Biochemist: The target is a putative resolvase from Photobacterium: MKIYIYARVSTKKQADRGLSIDAQVENAINMARMSHQREPDGVFIDMGVSGSVELAERPEGGQLFNIADDGDVIIAVKLDRLFRDTVDGLLTANELVLDRGVQIITGDFGELDIHSPMRKFLFTQALAMAEFERAKAVERTQDVKRKQSRSGAYCGGYVPIGKEVIEQDGKRMLVDDEDAEHMLQIMTDLRQIRGLSYRAIEHAMLEEHGYTVSYKTVERQLKARGIE

The starting binder is a nanobody, numbered sequentially along its chain: QVQLVESGGGLVQAGGSLRLSCAASGSISRIILMGWYRQAPGKERELVAAITSGGSTNYADSVKGRFTISRDNAKNTVYLQMNSLKPEDTAVYYCNFYILTERGGRLTVNNYWGKGTPVTVSS

Structure prediction before any mutation:
């Protein structure tokens, strides 16, 4: 039994903060320790690979897809790290889980059990929700890009958690931040477990995790989740 | 290319304290996860404590409230403060680092282990 971790980001910029890849890898290692009491046997990382590329066609994901075999475990923090869309997710899970006997575990869904009709239905719904959220994020990015083209540039201002600013051809655009859930979990732990003020959380996010987020954004996000 | 050196082990009476440290040397890129494991004679190696790059901690149930893990990123060092020691804490303690390295646009993650430092808690 081999335990493999998969992580993926859509940009080639591994910010000097090292944020989304580091968080995915840390989280997935901890998931392996919790579920199987073991360290992972390998870590596969795709940088600059869109979620629209199916797993088997990704540079590192393709290698993982080819070597995973009966009794092996694949861990990722979210379904959308592994699967392109609902159809791709169902086909890939059929081959890996049903045909090969691979166990797949994600942070947002848990163990992919498609042997029962009820579990397959829940998995199909989870894939559809992930696909919908991805389509919404692309739509919002296209709207920002069109406004920037008409006005000439992204004007700046508040960047919501779950988004990041990237530069392409000299223009700044908002895209989905693939590790937004990890950032919110860190803020929550800093507030609830360590008792930090919002300004102290702002500093800790930068100093300890490499995330730039204003204390006002921290307050807004935590209050939105009912966290004092 | 990376070497982990533990220190701080030894013999201590029950109820006593020890502080373990483990420093990484060599070509160090980015350390994302640090931790401590222990292995008692005739038992499997078990996770004692882990700490992320962001400072989040995880402890085995058997050591919660008695052990504290911490890290000094400037020195590439992890510490384990062990208080209220019990005879069942007797083991060889190993440090463990996950280091992320970028080469030619690819990221790799390597897992490094120290040689271990013995801790004996006498009753």
């Amino acid at each position: 039994m081999k335990i493999y971790i998969y992580a993926r980001v859509s940009t080639k910029k591994q910010a000097d903060r090292g944020l989304s890849i580091d968080a995915q890898v840390e989280n997935a290692i901890n998931m392996a320790r919790m579920s199987h009491q073991r360290e992972p046997d390998g870590v596969f990382i795709d940088m600059g690979v869109s979620g629209s590329v199916e797993l088997a066609e990704r540079p590192e994901g393709g290698q993982l897809f080819n070597i995973a075999d009966d009794g092996d475990v694949i861990i990722a923090v979210k379904l959308d790290r592994l699967f392109r869309d609902t159809v791709d997710g169902l086909l890939t899970a059929n081959e890996l889980v049903l045909d090969r006997g691979v166990q797949i575990i994600t942070g947002d869904f848990g163990e992919l059990d498609i042997h029962s009709p009820m579990r397959k239905f829940l998995f199909t719904q989870a894939l559809a929700m992930a696909e919908f959220e991805r389509a919404k994020a692309v739509e919002r990015t296209q709207d920002v890009k069109r406004k920037q083209s008409r006005s000439g540039a992204y004007c700046g201002g508040y960047v919501p958690i779950g988004k990041e600013v990237i530069e392409q051809d000299g223009k700044r655009m908002l895209v989905d931040d693939e590790d937004a859930e990890h950032m919110l979990q860190i803020m929550t732990d800093l507030r609830q477990i360590r008792g930090l003020s919002y300004r102290a959380i702002e500093h800790a996010m930068l100093e300890e995790h490499g995330y730039t987020v204003s204390y006002k954004t921290v307050e807004r996000q935590l209050k939105a989740r009912g966290i004092e | 290319q990376v070497q982990l050196v533990e220190s701080g082990g030894g013999l201590v009476q029950a109820g006593g304290s020890l502080r373990l440290s483990c420093a990484a040397s060599g070509s160090i890129s980015r350390i994302i996860l640090m931790g401590w494991y222990r292995q008692a004679p005739g038992k499997e190696r078990e996770l004692v404590a882990a700490i992320t790059s962001g400072g989040s901690t995880n402890y085995a149930d058997s050591v919660k409230g008695r052990f504290t893990i911490s890290r000094d990123n400037a020195k590439n060092t992890v510490y384990l403060q062990m208080n209220s020691l019990k005879p069942e804490d007797t083991a060889v303690y190993y440090c463990n680092f996950y280091i992320l390295t970028e080469r030619g646009g690819r990221l790799t993650v390597n897992n490094y282990w120290g040689k271990g430092t013995p801790v004996t808690v006498s009753s």

How does it sit?

Structural biologist: Every structure and binding outcome here is computed, with no laboratory measurement behind it. In the nanobody's CDR1, Arg30, Ile32 and Leu33 lie along a target helix bearing Asp22, Val25 and Ile29, while CDR2's Thr52 and Ser53 meet target Glu26. Framework Tyr37 and CDR3's Tyr98 hydrogen-bond to target Glu39. Further along CDR3, Arg106 pairs with target Glu60, Leu107 rests on target Ile21, Ile45 and Met47, and Val109 covers target Val43.

Biochemist: What do S53L, L100I and L107R do?

Structural biologist: Binding is likely much impaired relative to the start. Binder Ser53 loses the hydroxyl that meets target Glu26, and Arg107 brings charge to a hydrophobic patch, whereas Leu100 has little contact to lose. No reliable pose emerges, so these explanations are inferences.

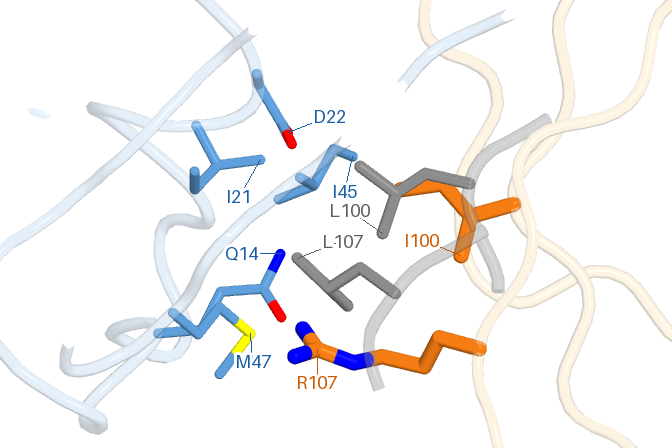
L107R and L100I on the earlier pose near target Ile21, Ile45 and Met47, with old side chains gray, new ones orange and target residues blue. Dashes in these pictures mark polar contacts in a single prediction; the text counts only contacts that most of the models share.

Biochemist: And L33S alone?

Structural biologist: It is predicted to be strongly favourable, and becomes the running best. The binder trades leucine's packing on target Ile29 for a serine hydrogen bond to target Arg33. A small polar group probably suits that charged neighbour better.

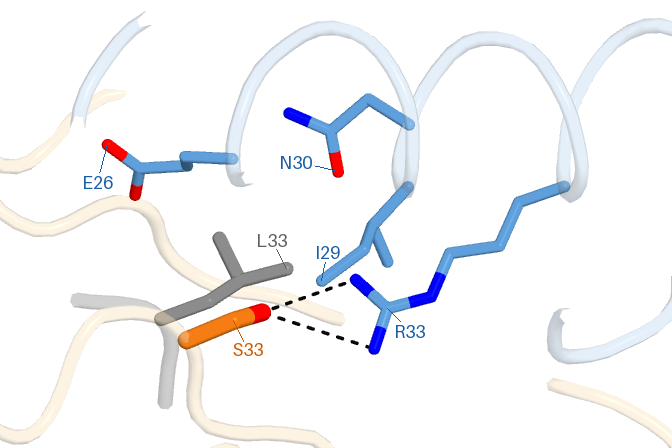
L33S beside target Glu26, Ile29, Asn30 and Arg33.

Biochemist: Which way does binding move with S53N, Y98R and E102Y?

Structural biologist: Sharply downward in the prediction, with no dependable pose. Binder Tyr98 normally lies against target Ile29, Glu39 and Pro40, and arginine there might be repelled by target Arg33. But the candidate also alters Ser53, a partner of target Glu26, and the peripheral Glu102, so the cause is unresolved.

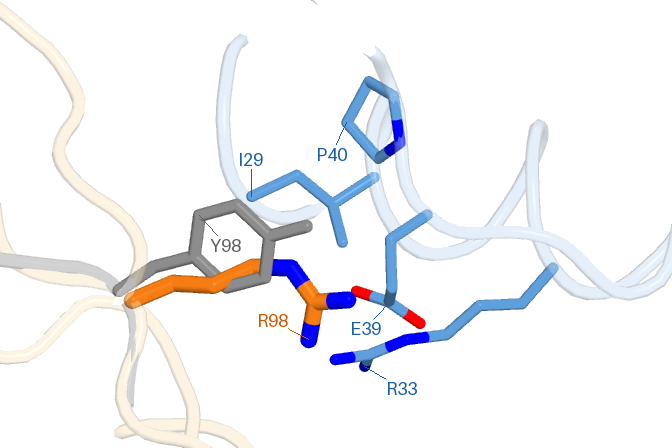
Y98R on the earlier pose, with target Ile29, Arg33, Glu39 and Pro40.

Biochemist: How about R103T with T108I?

Structural biologist: Binding is expected to improve over the running best, and both mutations carry forward. Neither CDR3 position keeps a steady contact with the target before or after, so the contacts don't explain the gain.

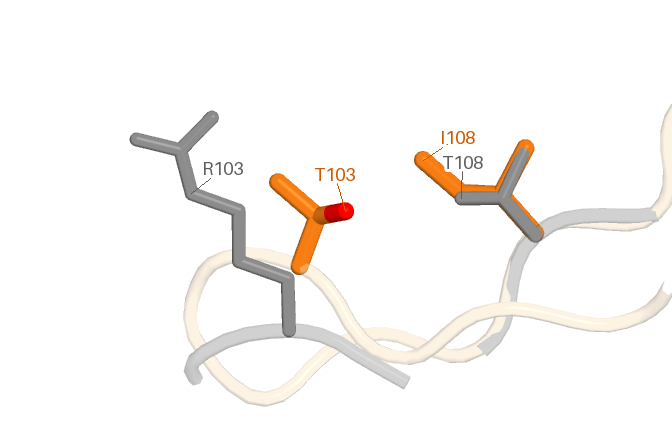
R103T and T108I, with no target residue close enough to draw.

Biochemist: What of S33Y, T52H and R106N?

Structural biologist: They are computed to be very unfavourable, and the placement becomes uncertain. The binder gives up Ser33, which bonds to target Arg33, and Arg106, which pairs with target Glu60. Rings at binder positions 33 and 52 may also crowd the helix.

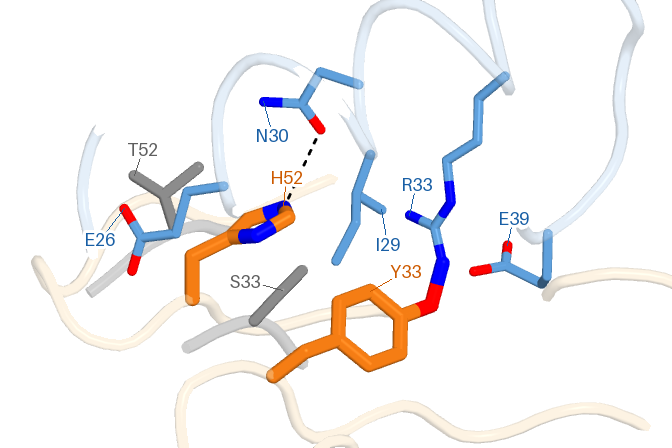
T52H and S33Y near target Glu26, Ile29, Asn30 and Arg33.

Biochemist: Where do S56T and Y98L take it?

Structural biologist: Predicted binding goes down. Binder Leu98 still touches target Ile29, but loses tyrosine's packing on Glu39 and Pro40 and its hydrogen bond to Glu39. Binder Ile32 also leaves target Val25. New contacts, including Thr56 against target Asn30, apparently don't compensate.

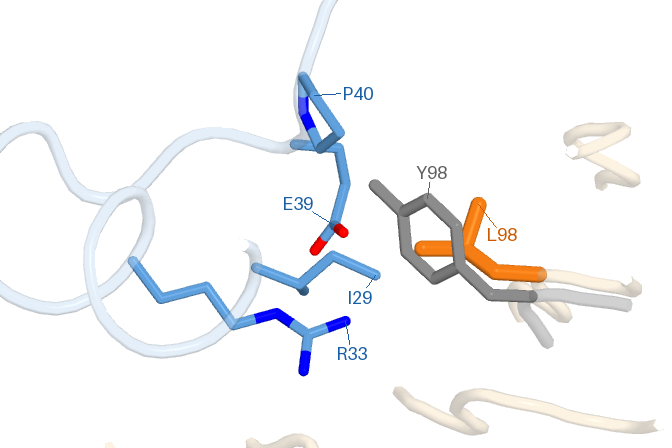
Y98L among target Ile29, Arg33, Glu39 and Pro40.

Biochemist: What is expected of S53R with L100Y?

Structural biologist: Binding is likely far poorer than for the running best. Arg53 swaps hydrogen bonds to target Glu26 for a salt bridge with target Asp22, and Tyr100 engages target Ile21 and Asp22. Meanwhile binder Leu107 and Ile32 lose their packing on those same two residues. The larger side chains may be displacing more useful contacts.

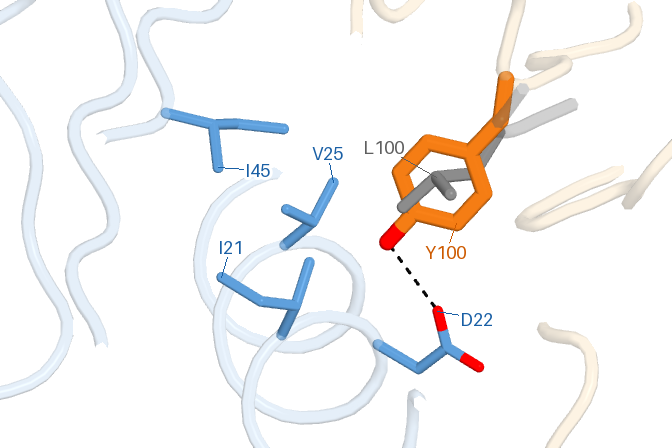
L100Y beside target Ile21, Asp22, Val25 and Ile45.

Biochemist: And T52S, L107F and V109T?

Structural biologist: Strongly unfavourable, as modelled, with no trustworthy pose. Phe107 may fit poorly where leucine meets target Ile21, Ile45 and Met47, and Thr109 brings a hydroxyl to hydrophobic target Val43. Binder Thr52 has only marginal contact beforehand, though its mutation can't be excluded as a cause.

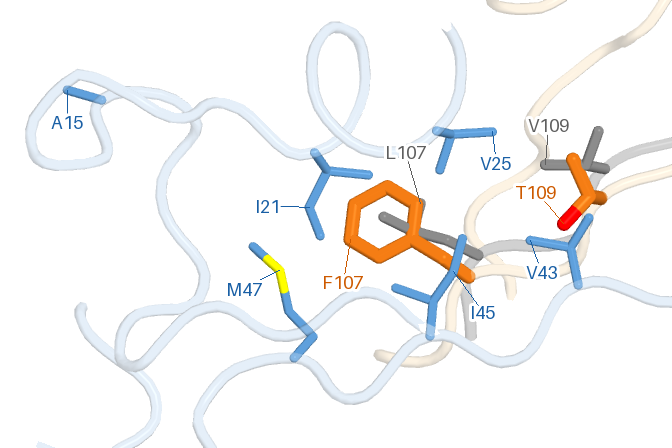
L107F and V109T near target Ile21, Val43, Ile45 and Met47.

Biochemist: Which direction for S33E, G54R and N111D?

Structural biologist: Computed binding falls steeply. Glu33 and Arg54 might seem to complement target Arg33 and Glu26, but both replace very small residues and may lack room. Asp111 also puts an acid near target Glu39. Without a settled pose, these remain guesses.

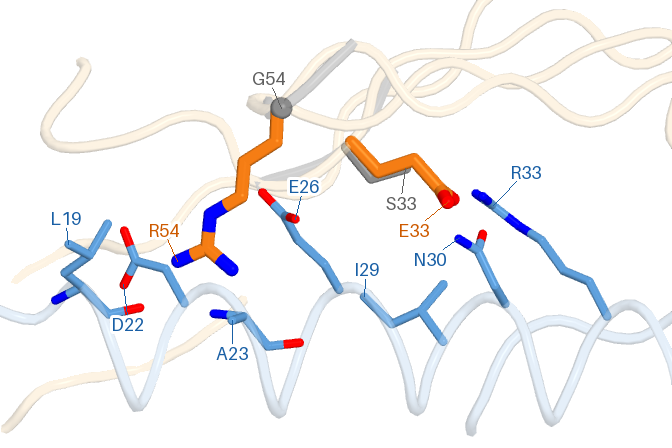
G54R and S33E on the earlier pose, near target Asp22, Glu26 and Arg33.

Biochemist: What does V109R do by itself?

Structural biologist: Binding is likely severely impaired, and here the mutation is isolated. Binder Val109 sits against Val43 on a target strand, and a long, charged side chain presumably can't reproduce that compact hydrophobic contact. No convincing pose remains.

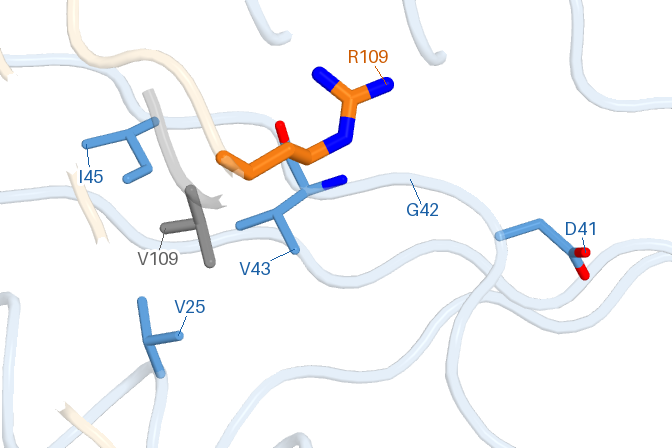
V109R on the earlier pose, near target Val25, Asp41, Val43 and Ile45.

Biochemist: How do R30N and I32F fare?

Structural biologist: The prediction is heavily unfavourable, leaving the pose unresolved. Asparagine can't keep Arg30's salt bridge to target Asp22, and phenylalanine may be too bulky where Ile32 fits against target Asp22, Val25 and Glu26. Either could be responsible.

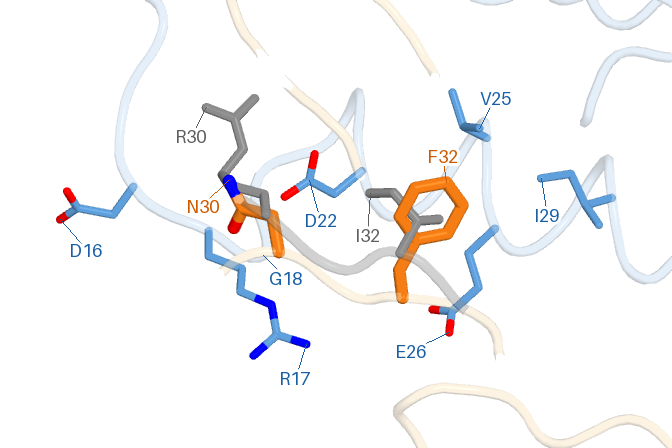
I32F and R30N near target Asp22, Val25 and Glu26.

Biochemist: What about S56T, Y98N and N111L?

Structural biologist: Predicted binding moves upward, and all three join the running best. Asn98 keeps both the packing on target Ile29 and the hydrogen bond to target Glu39. Leu111 now packs against that glutamate, binder Tyr37 bonds to its backbone, and Thr56 only grazes target Asn30. The earlier Leu98 candidate also had S56T, which hints that the hydrogen bond from position 98 matters, but Leu111 could equally supply the gain.

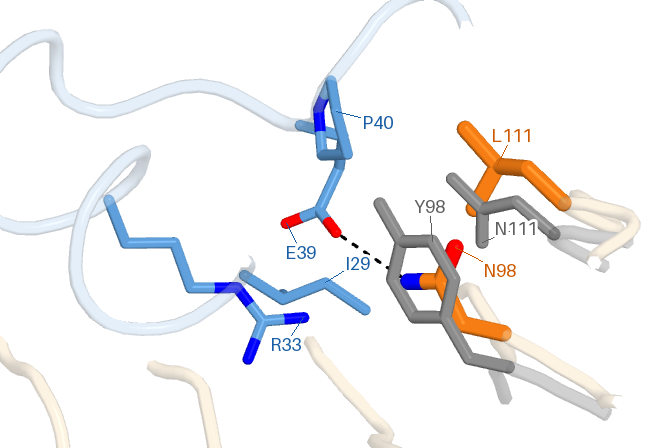
Y98N and N111L around target Ile29, Arg33, Glu39 and Pro40.

Biochemist: How do N58D, L100P and G105E compare?

Structural biologist: Binding is expected to be much weaker than for the running best. The nanobody shifts: Asp58 pairs with target Lys120 in place of asparagine's hydrogen bond to target Asn30, and binder Arg30, Ile32 and Thr52 lose contacts. Adding proline and removing glycine may also reshape CDR3.

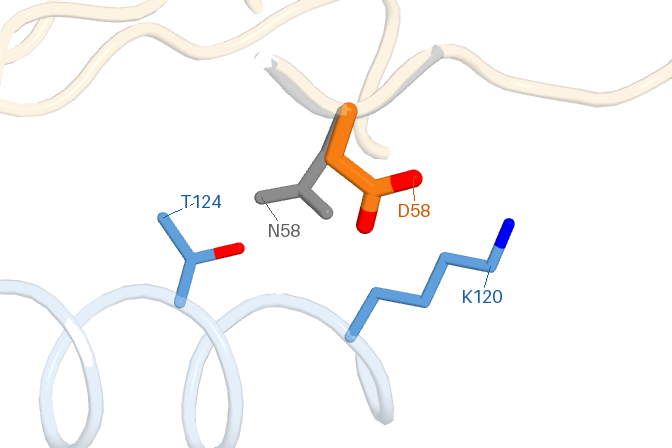
N58D, with the old binder laid onto the new pose beside target Lys120 and Thr124.

Biochemist: And T52V, R106M and V109S?

Structural biologist: They are predicted to be highly unfavourable. The pose moves, and the three positions lose, respectively, a hydrogen bond to target Glu26, a salt bridge to target Glu60 and packing on target Val43. Each mutation removes the chemistry that matches its partner, so all may contribute.

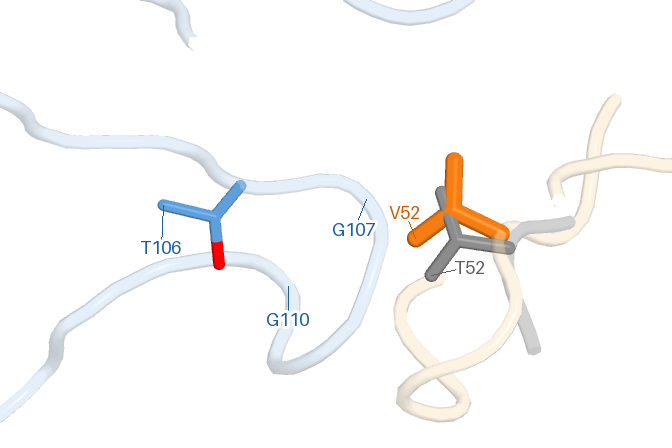
T52V, with the old binder laid onto the new pose near target Thr106, Gly107 and Gly110.

Biochemist: Which way with S33L and L111N?

Structural biologist: Far downward, by computation, with no clear pose. Restoring these starting residues removes the serine that bonds to target Arg33 and the leucine that covers target Glu39. That agrees with the L33S result, although the two effects aren't separated here.

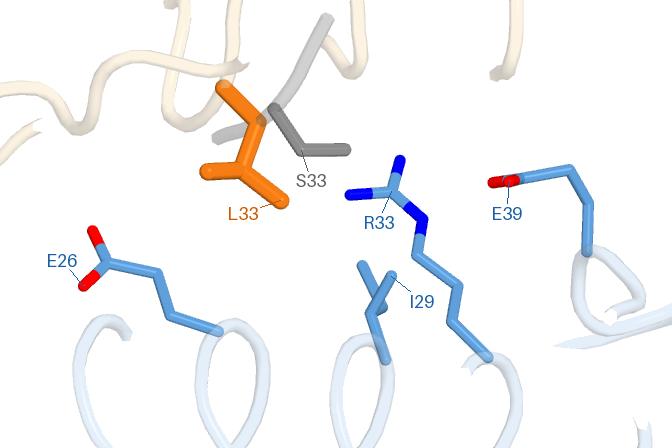
S33L beside target Glu26, Ile29, Arg33 and Glu39.

Biochemist: What happens with S53R and G105D?

Structural biologist: Binding is likely comparable, and the running best stays. Arg53 exchanges a hydrogen bond to target Glu26 for packing and a salt bridge with target Asp22, while Asp105 finds no steady partner. This casts suspicion on L100Y in the earlier S53R candidate, though the backgrounds differ.

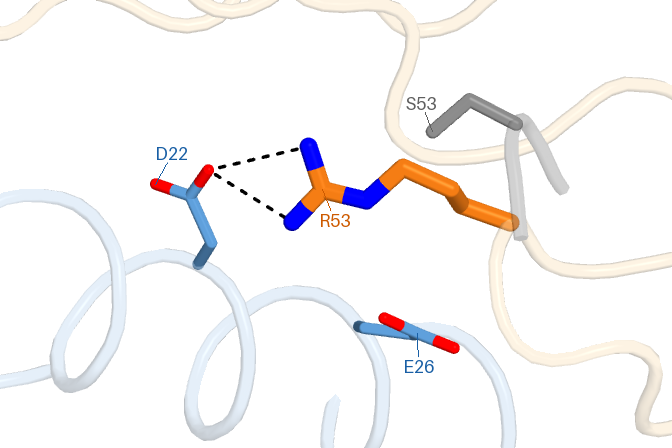
S53R with target Asp22 and Glu26.

Biochemist: Which design is best overall?

Structural biologist: The one carrying L33S, S56T, Y98N, R103T, T108I and N111L, which has a confidently modelled interface and is predicted to bind far better than the start: QVQLVESGGGLVQAGGSLRLSCAASGSISRIISMGWYRQAPGKERELVAAITSGGTTNYADSVKGRFTISRDNAKNTVYLQMNSLKPEDTAVYYCNFNILTETGGRLIVNLYWGKGTPVTVSS

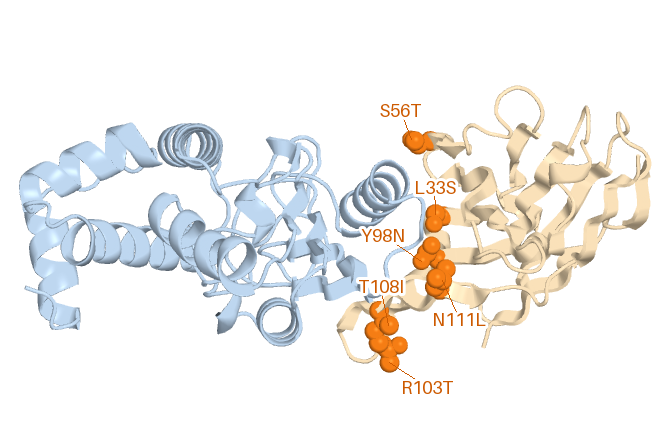
The final complex, with the target pale blue, the binder pale orange and side chains that differ from the start as orange spheres.

Biochemist: So what does this target want from a binder?

Structural biologist: Along the target helix, the predictions favour binder Arg30 for target Asp22, Ile32 for packing, a small polar Ser33 for target Arg33, and Thr52's hydroxyl for target Glu26. Around target Glu39, they favour hydrogen bonds from binder Tyr37 and Asn98, with Leu111 alongside. In CDR3, they favour Arg106 opposite target Glu60, and aliphatic Leu107 and Val109 on the target's Ile21, Val43, Ile45 and Met47 patch.

Binder position 53 appears to allow some variation. The things to avoid are charged or polar groups on the hydrophobic patch, bulky residues at binder position 33, and probably aromatic rings at 32, 100 and 107. Only positions 33 and 109 are tested by single mutations, so the other preferences are less certain.